The target is the nucleoid-associated protein YbaB from Mycobacteriaceae: MSRAERASETIGALLDAVYEWEAEVDAFTSTGDDDADVVVTHDGRGRMIEVTIRPGLQEELTVSELEDAVNAEIAHNAKRAQGALDAIGQKFLNKFAHIPEEMANHPVAARFATALRAAE

The starting design is a 91-residue minibinder: DELAIEFLLFFISFVPFVSDNLDELDDEERRKVVKIIIRMIKRFKIFDVFEELIQLAKQRGKEKTAEELEELKDFVVDIIEKLIDLIDDDD

Modelled complex:
């Protein structure tokens, strides 16, 4: 395989993988347990897109208790959504375990890796 | 946070690789690459992460490291600007 063919195939594969990752993120939602007092849904951008409160809960709780329950579930579901989104991101990165050595070892990437270690 | 740095490292590997192999791409492929680079910057928060690293180095008194990170950022930006200019001139 010529250098030109190898470069074009590599770049094409990277473009396809970015589009696939983007599609997974754009389609992503994470929803809490259906039987919970408060059910929250987050999308792939971390936005809260739906909140459902069990009918009657506002008669069982004070306003302050209800606010605390809603906020707690928002935080809980946001963390769960982030964990799942991180897994999607890791899946993308894992596809590139076999990238061309000239990309993986590019002098600019090596300089960055060195600076990153020095900054930590 | 660690994932954000891995995406940045991938980006810093990808952009110079594209620049080094630009002659191997046709006009359609060049436009797709530029479009994807712009999407990656936005979706991966590339320059926000870069800036956070520069500030971290400064906070830790590592001014030479902060300068190196700034130079790397500027170098990558220069490549991206040249890529954008190239496809604009062809249209």
């Amino acid at each position: 395989m010529s250098r030109a063919e190898r470069a074009s195939e590599t770049i094409g594969a990277l473009l396809d993988a970015v589009y696939e990752w983007e599609a997974e993120v754009d389609a992503f939602t994470s929803t809490g347990d259906d039987d919970a007092d408060v059910v929250v849904t987050h999308d792939g951008r971390g936005r809260m897109i739906e909140v459902t409160i069990r009918p009657g809960l506002q008669e069982e709780l004070t306003v302050s208790e209800l606010e605390d329950a809603v906020n707690a579930e928002i935080a809980h579901n946001a963390k769960r959504a982030q964990g799942a989104l991180d897994a999607i991101g890791q899946k993308f990165l894992n596809k590139f375990a076999h990238i061309p050595e000239e990309m993986a070892n590019h002098p600019v990437a090596a300089r960055f890796a060195t600076a990153l270690r020095a900054a930590e | 946070d660690e994932l954000a740095i891995e995406f940045l490292l991938f980006f810093i590997s990808f952009v110079p690789f594209v620049s080094d192999n630009l002659d191997e791409l046709d006009d359609e492929e060049r436009r797709k690459v530029v479009k994807i680079i712009i999407r990656m910057i936005k979706r991966f928060k590339i320059f926000d992460v870069f800036e956070e690293l520069i500030q971290l180095a400064k906070q830790r008194g590592k001014e030479k490291t902060a300068e190196e990170l700034e130079e790397l950022k500027d170098f990558v930006v220069d490549i991206i600007e040249k890529l954008i200019d190239l496809i604009d001139d062809d249209d």

The site is largely helical. The binder's first helix lies along the target's Leu93, Met103 and Phe112, its second runs past Leu15 and Glu22, and its third and fourth approach the stretch from Val108 to Glu120. All structures here, like the effects of all substitutions, come from computation rather than measurement. Each variant is made from the best design so far, the current lead, and compared with it.

We begin with glutamine in place of the binder's Ser13, which touches the target's Met103. The substitution is predicted to be advantageous and is carried forward. Glutamine keeps that contact, adds Ala104 and Ala109, and hydrogen-bonds to the Ala104 backbone, so its longer reach and polar tip probably both contribute.

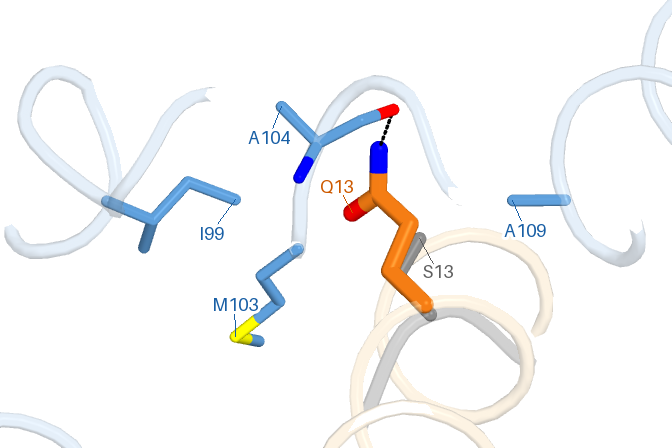
Glutamine in place of Ser13 near the target's Met103, Ala104 and Ala109, with the old side chain gray, the new orange and target residues blue. Throughout, dashed lines are the polar contacts of just the one model drawn; the discussion ignores those that don't recur across predictions.

Next comes isoleucine in place of that Gln13, removing the amide that bonds to the target's backbone. This variant ranks worse. Isoleucine still meets Met103 and Ala109 but loses Ala104 and the hydrogen bond, suggesting that nonpolar bulk cannot replace the amide.

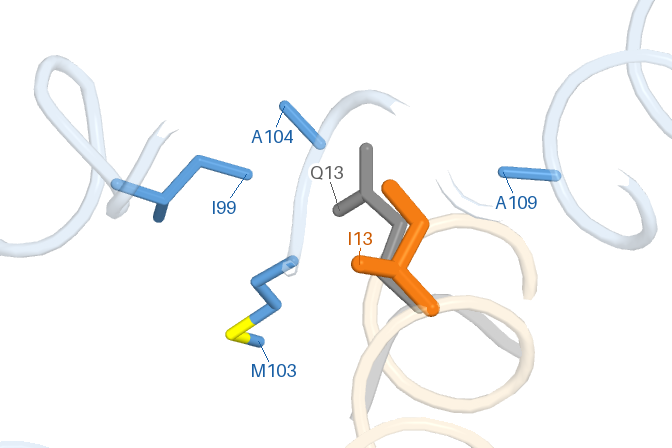
Isoleucine in place of Gln13, with the target's Met103, Ala104 and Ala109.

Glutamine in place of Glu68 neutralizes a binder residue salt-bridged to the target's Arg111. The ranking hardly moves, and the lead stays. Glutamine only grazes Ala115, and the binder's Glu71 also loses its bridge to Arg111, so these charge pairs appear to add little.

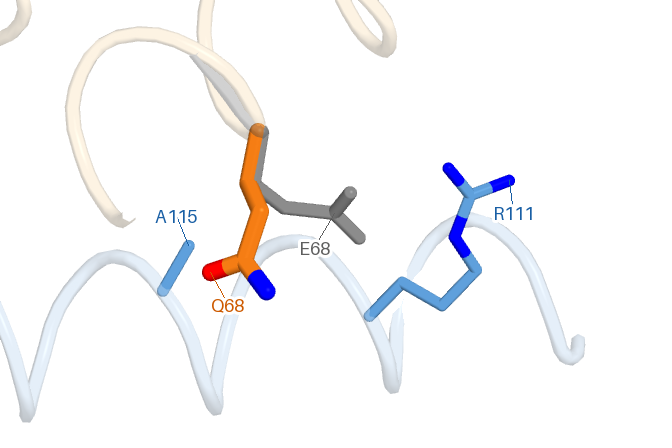
Glutamine in place of Glu68, with the target's Arg111 and Ala115.

The binder's Leu9 rests against the target's Phe112. Valine in place of Leu9 is predicted to be tolerated, though it is not kept. The shorter side chain still reaches the ring, which seems sufficient.

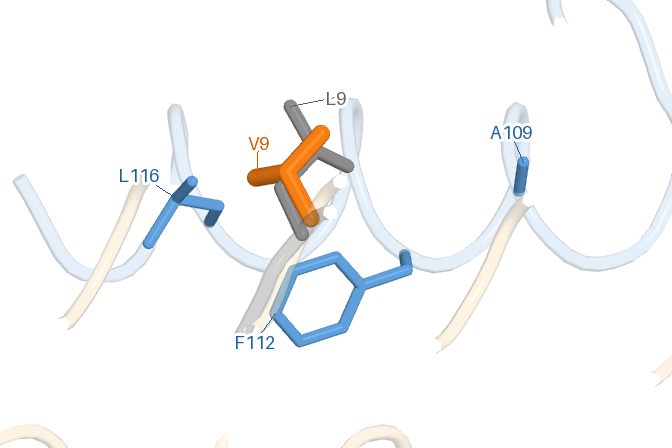
Valine in place of Leu9, beside the target's Phe112.

In the binder's second helix, Ile36 contacts the target's Leu15, Val18 and Tyr19. Phenylalanine in place of Ile36 is expected to hurt. It keeps the first two partners but loses Tyr19, perhaps because a rigid ring fits this surface less well than a branched chain.

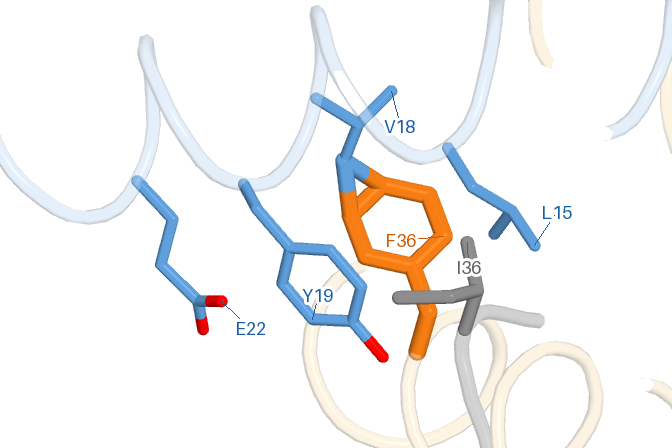
Phenylalanine in place of Ile36, with the target's Leu15, Val18 and Tyr19.

Leucine in place of the binder's Phe14 removes a ring touching the target's Ile11, Leu14 and Met103. The result ranks about level with the current lead, which stands. Leucine retains Leu14 and Met103, so a nonpolar side chain here apparently need not be aromatic.

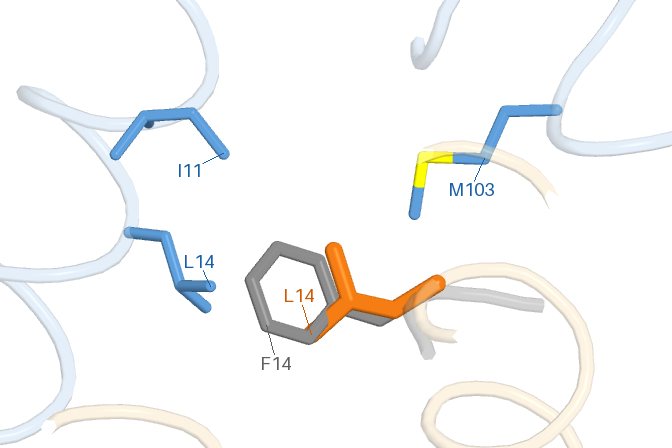
Leucine in place of Phe14, with the target's Ile11, Leu14 and Met103.

The binder's Phe17 spans two segments of the target, Ala7 and Thr10 in one and Glu102 and Met103 in the other. Tryptophan in place of Phe17 brings a predicted gain and joins the lead. Its partners are the same, so the contacts alone do not explain this, although the broader ring may cover them more fully.

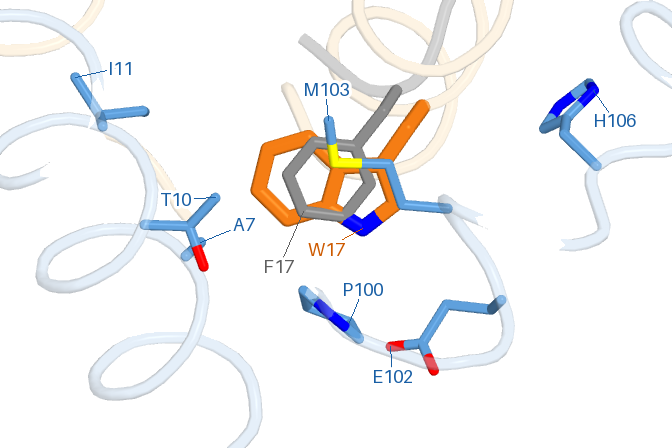
Tryptophan in place of Phe17, with the target's Ala7, Thr10, Glu102 and Met103.

Lysine in place of Leu72 alters a residue in the binder's fourth helix that lies against the target's Arg111 and Phe112. The predicted loss is large. Lysine touches Val108 and Phe112 but brings its positive charge close to Arg111. Repulsion, together with the cost of placing a charge on a nonpolar patch, is the likely cause.

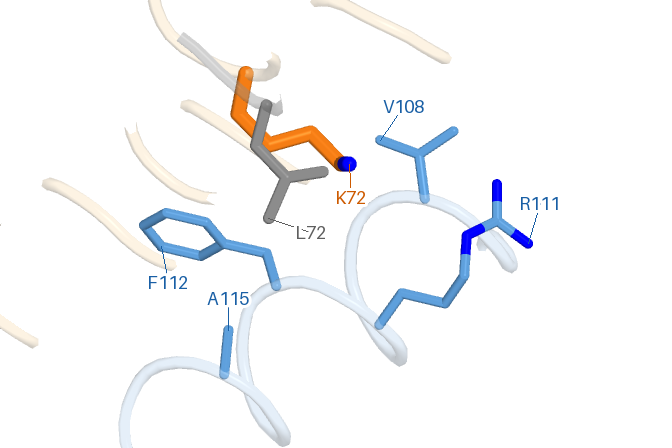
Lysine in place of Leu72, with the target's Val108, Arg111 and Phe112.

Methionine in place of the binder's Trp17 exchanges the ring covering the target's Ala7, Thr10, Glu102 and Met103 for a flexible chain. It ranks far worse. Only Thr10 and Met103 remain in contact, which suggests that this spot needs a broad surface as well as a hydrophobic one.

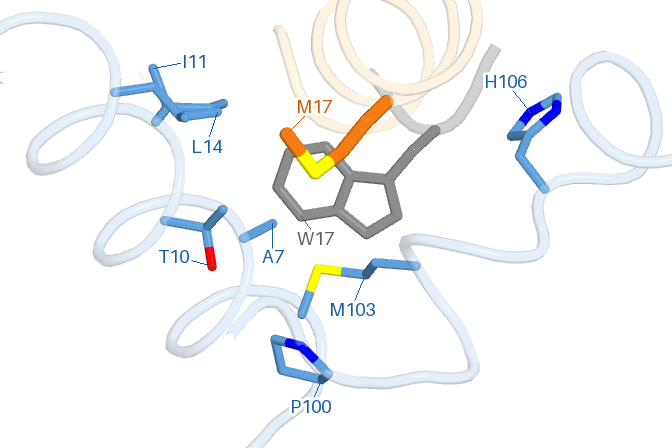
Methionine in place of Trp17, with the target's Ala7, Thr10 and Met103.

Valine in place of Trp17 puts a small, branched side chain between the same two target segments. This is predicted to be severely damaging. Valine touches only Met103 and His106, and the binder's Gln13 loses its hydrogen bond. Taken together, the residues tried at position 17 point to a preference for a large aromatic ring.

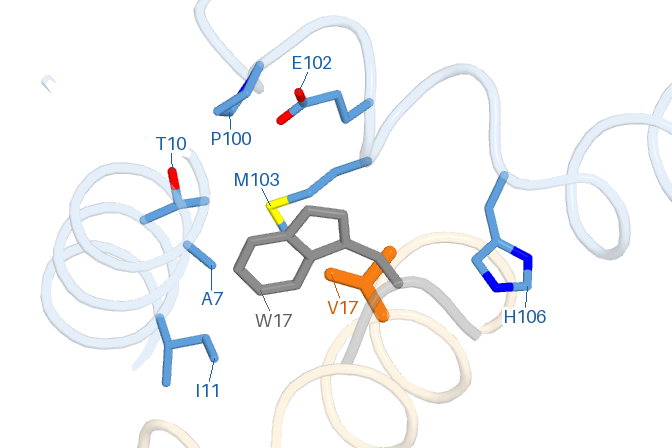
Valine in place of Trp17, with the target's Thr10, Met103 and His106.

The binder's Phe10 sits among the target's Leu14, Phe96 and Met103. With aspartate in place of Phe10, the design ranks worse. Only Phe96 stays in contact, and the Gln13 hydrogen bond disappears. A short, charged group presumably leaves this oily hollow underfilled and is costly to shield from water.

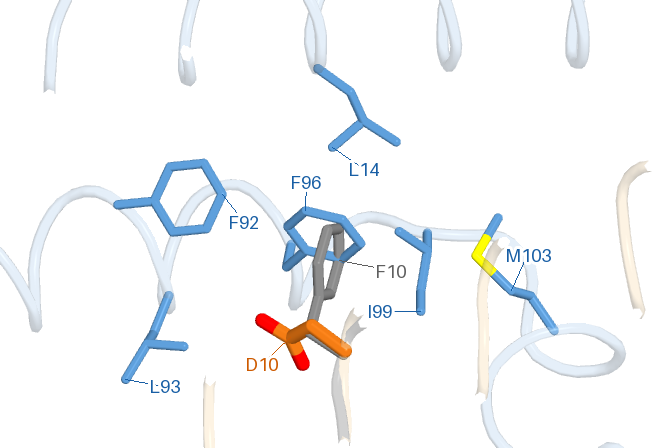
Aspartate in place of Phe10, with the target's Leu14, Phe96 and Met103.

Lysine in place of Phe50 changes a residue in the binder's third helix that touches the target's Phe112. No clear gain or loss is predicted, and the lead is unchanged. Lysine makes no lasting target contact, while the binder's Leu8 and Leu9 shift from Phe112 to Leu116 and Ala113, respectively. That repacking may compensate for the missing ring.

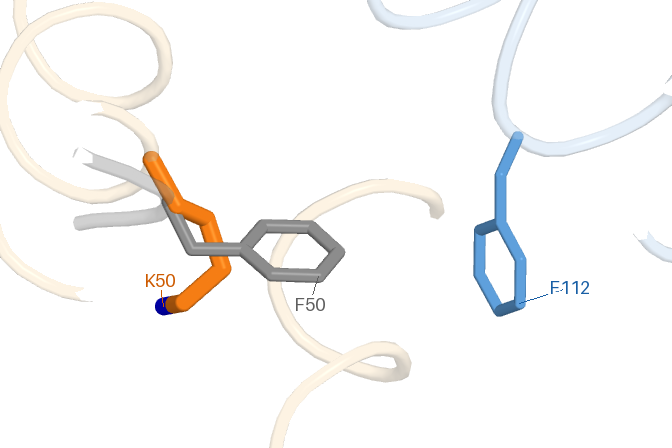
Lysine in place of Phe50, with the target's Phe112.

In the current lead, the binder's Arg60 only brushes the target's Ala119 and Glu120. Proline in place of Arg60 is predicted to be tolerated, without displacing the lead. Proline has no stable target partner, and the binder's Lys62 loses its hydrogen bond to the Ala118 backbone, so this edge seems to matter little.

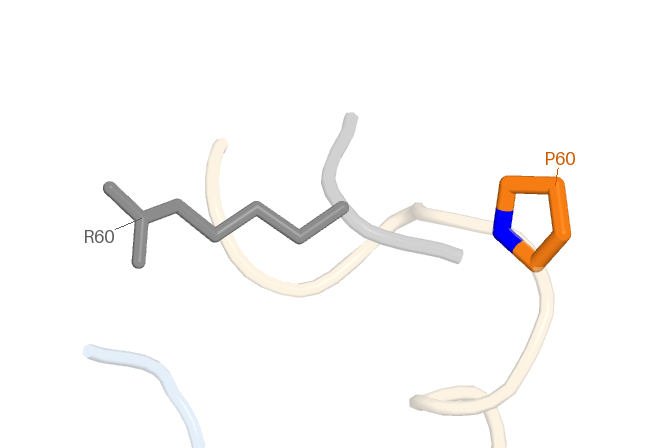
Proline in place of Arg60, with the old binder overlaid on the new pose and no target residue near enough to draw.

The binder's Arg43 lies against the target's Trp21 and Glu22 and forms salt bridges with Glu22 and Asp26. Asparagine in place of Arg43 is expected to help, and this variant becomes the current lead. Asparagine keeps the packing and hydrogen-bonds to Glu22, giving up both bridges. One possible reason is relief of repulsion from the target's Arg45, which is close to Arg43 in the starting design.

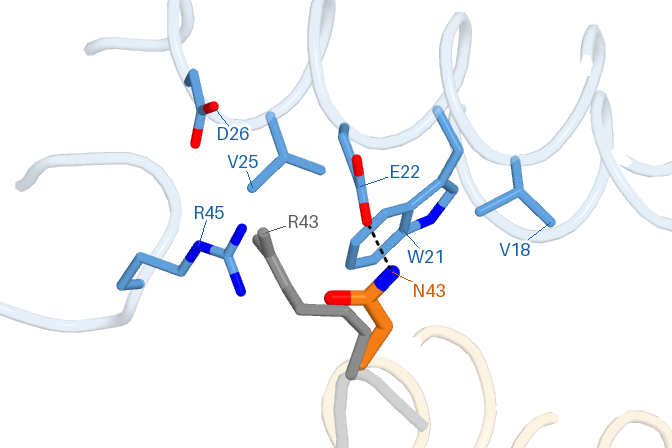
Asparagine in place of Arg43, with the target's Trp21, Glu22, Asp26 and Arg45.

Histidine in place of the binder's Pro16 changes a residue nestled against the target's His106 and Val108. The outcome is a predicted loss. Histidine keeps both partners, but the binder's Gln13 no longer packs against Met103 and Ala104, so the larger ring may be displacing neighboring contacts.

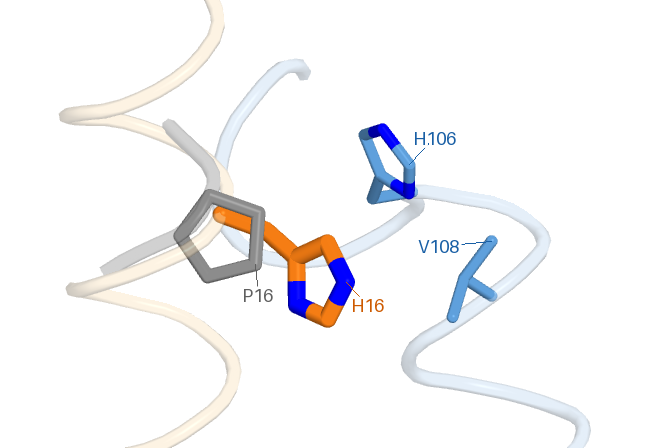
Histidine in place of Pro16, with the target's His106 and Val108.

Glycine in place of Pro16 removes the side chain facing those same two target residues. It ranks about the same as the lead and is not adopted. Its backbone hydrogen-bonds to His106, which may offset the lost packing. This position seems to favor a small residue without requiring proline.

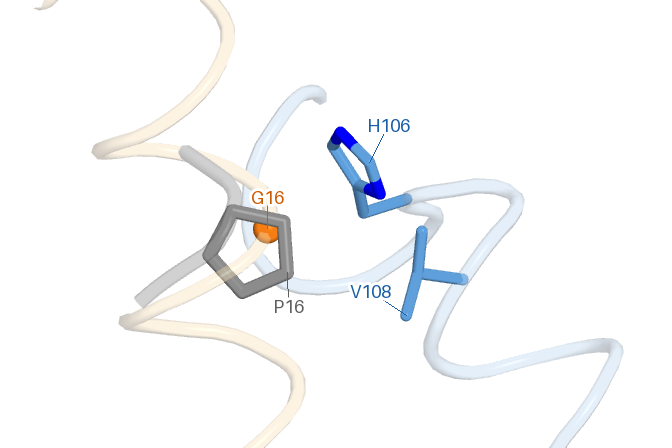
Glycine in place of Pro16, with the target's His106 and Val108.

The best design overall combines Gln13, Trp17 and Asn43. It ranks far better than the starting design, and its interface is predicted with confidence: DELAIEFLLFFIQFVPWVSDNLDELDDEERRKVVKIIIRMIKNFKIFDVFEELIQLAKQRGKEKTAEELEELKDFVVDIIEKLIDLIDDDD

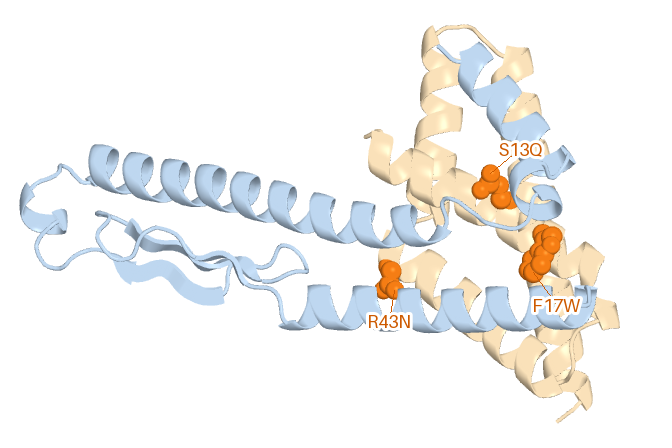
The whole final complex, with the target pale blue, the binder pale orange and side chains that differ from the start as orange spheres.

For this target, the predictions favor a mostly nonpolar binder face, with much of the interface carried by the first helix. Position 17 wants a large aromatic, best of all tryptophan, spanning the target's Thr10 and Met103. Position 10 does well with phenylalanine against the target's Leu14 and Phe96, and position 13 with glutamine reaching the Ala104 backbone. Elsewhere, the favored binder residues are Ile36 against the target's Leu15, Leu72 against Phe112, and a neutral Asn43 beside Glu22.

Binder positions 9 and 14 accept smaller nonpolar side chains, and Phe50, Arg60 and Glu68 each appear replaceable. The predictions argue against methionine or valine at 17, isoleucine at 13, bulky rings at 16 or 36, and charges on the nonpolar patches, whether aspartate at 10 or, especially, lysine at 72 next to the target's Arg111.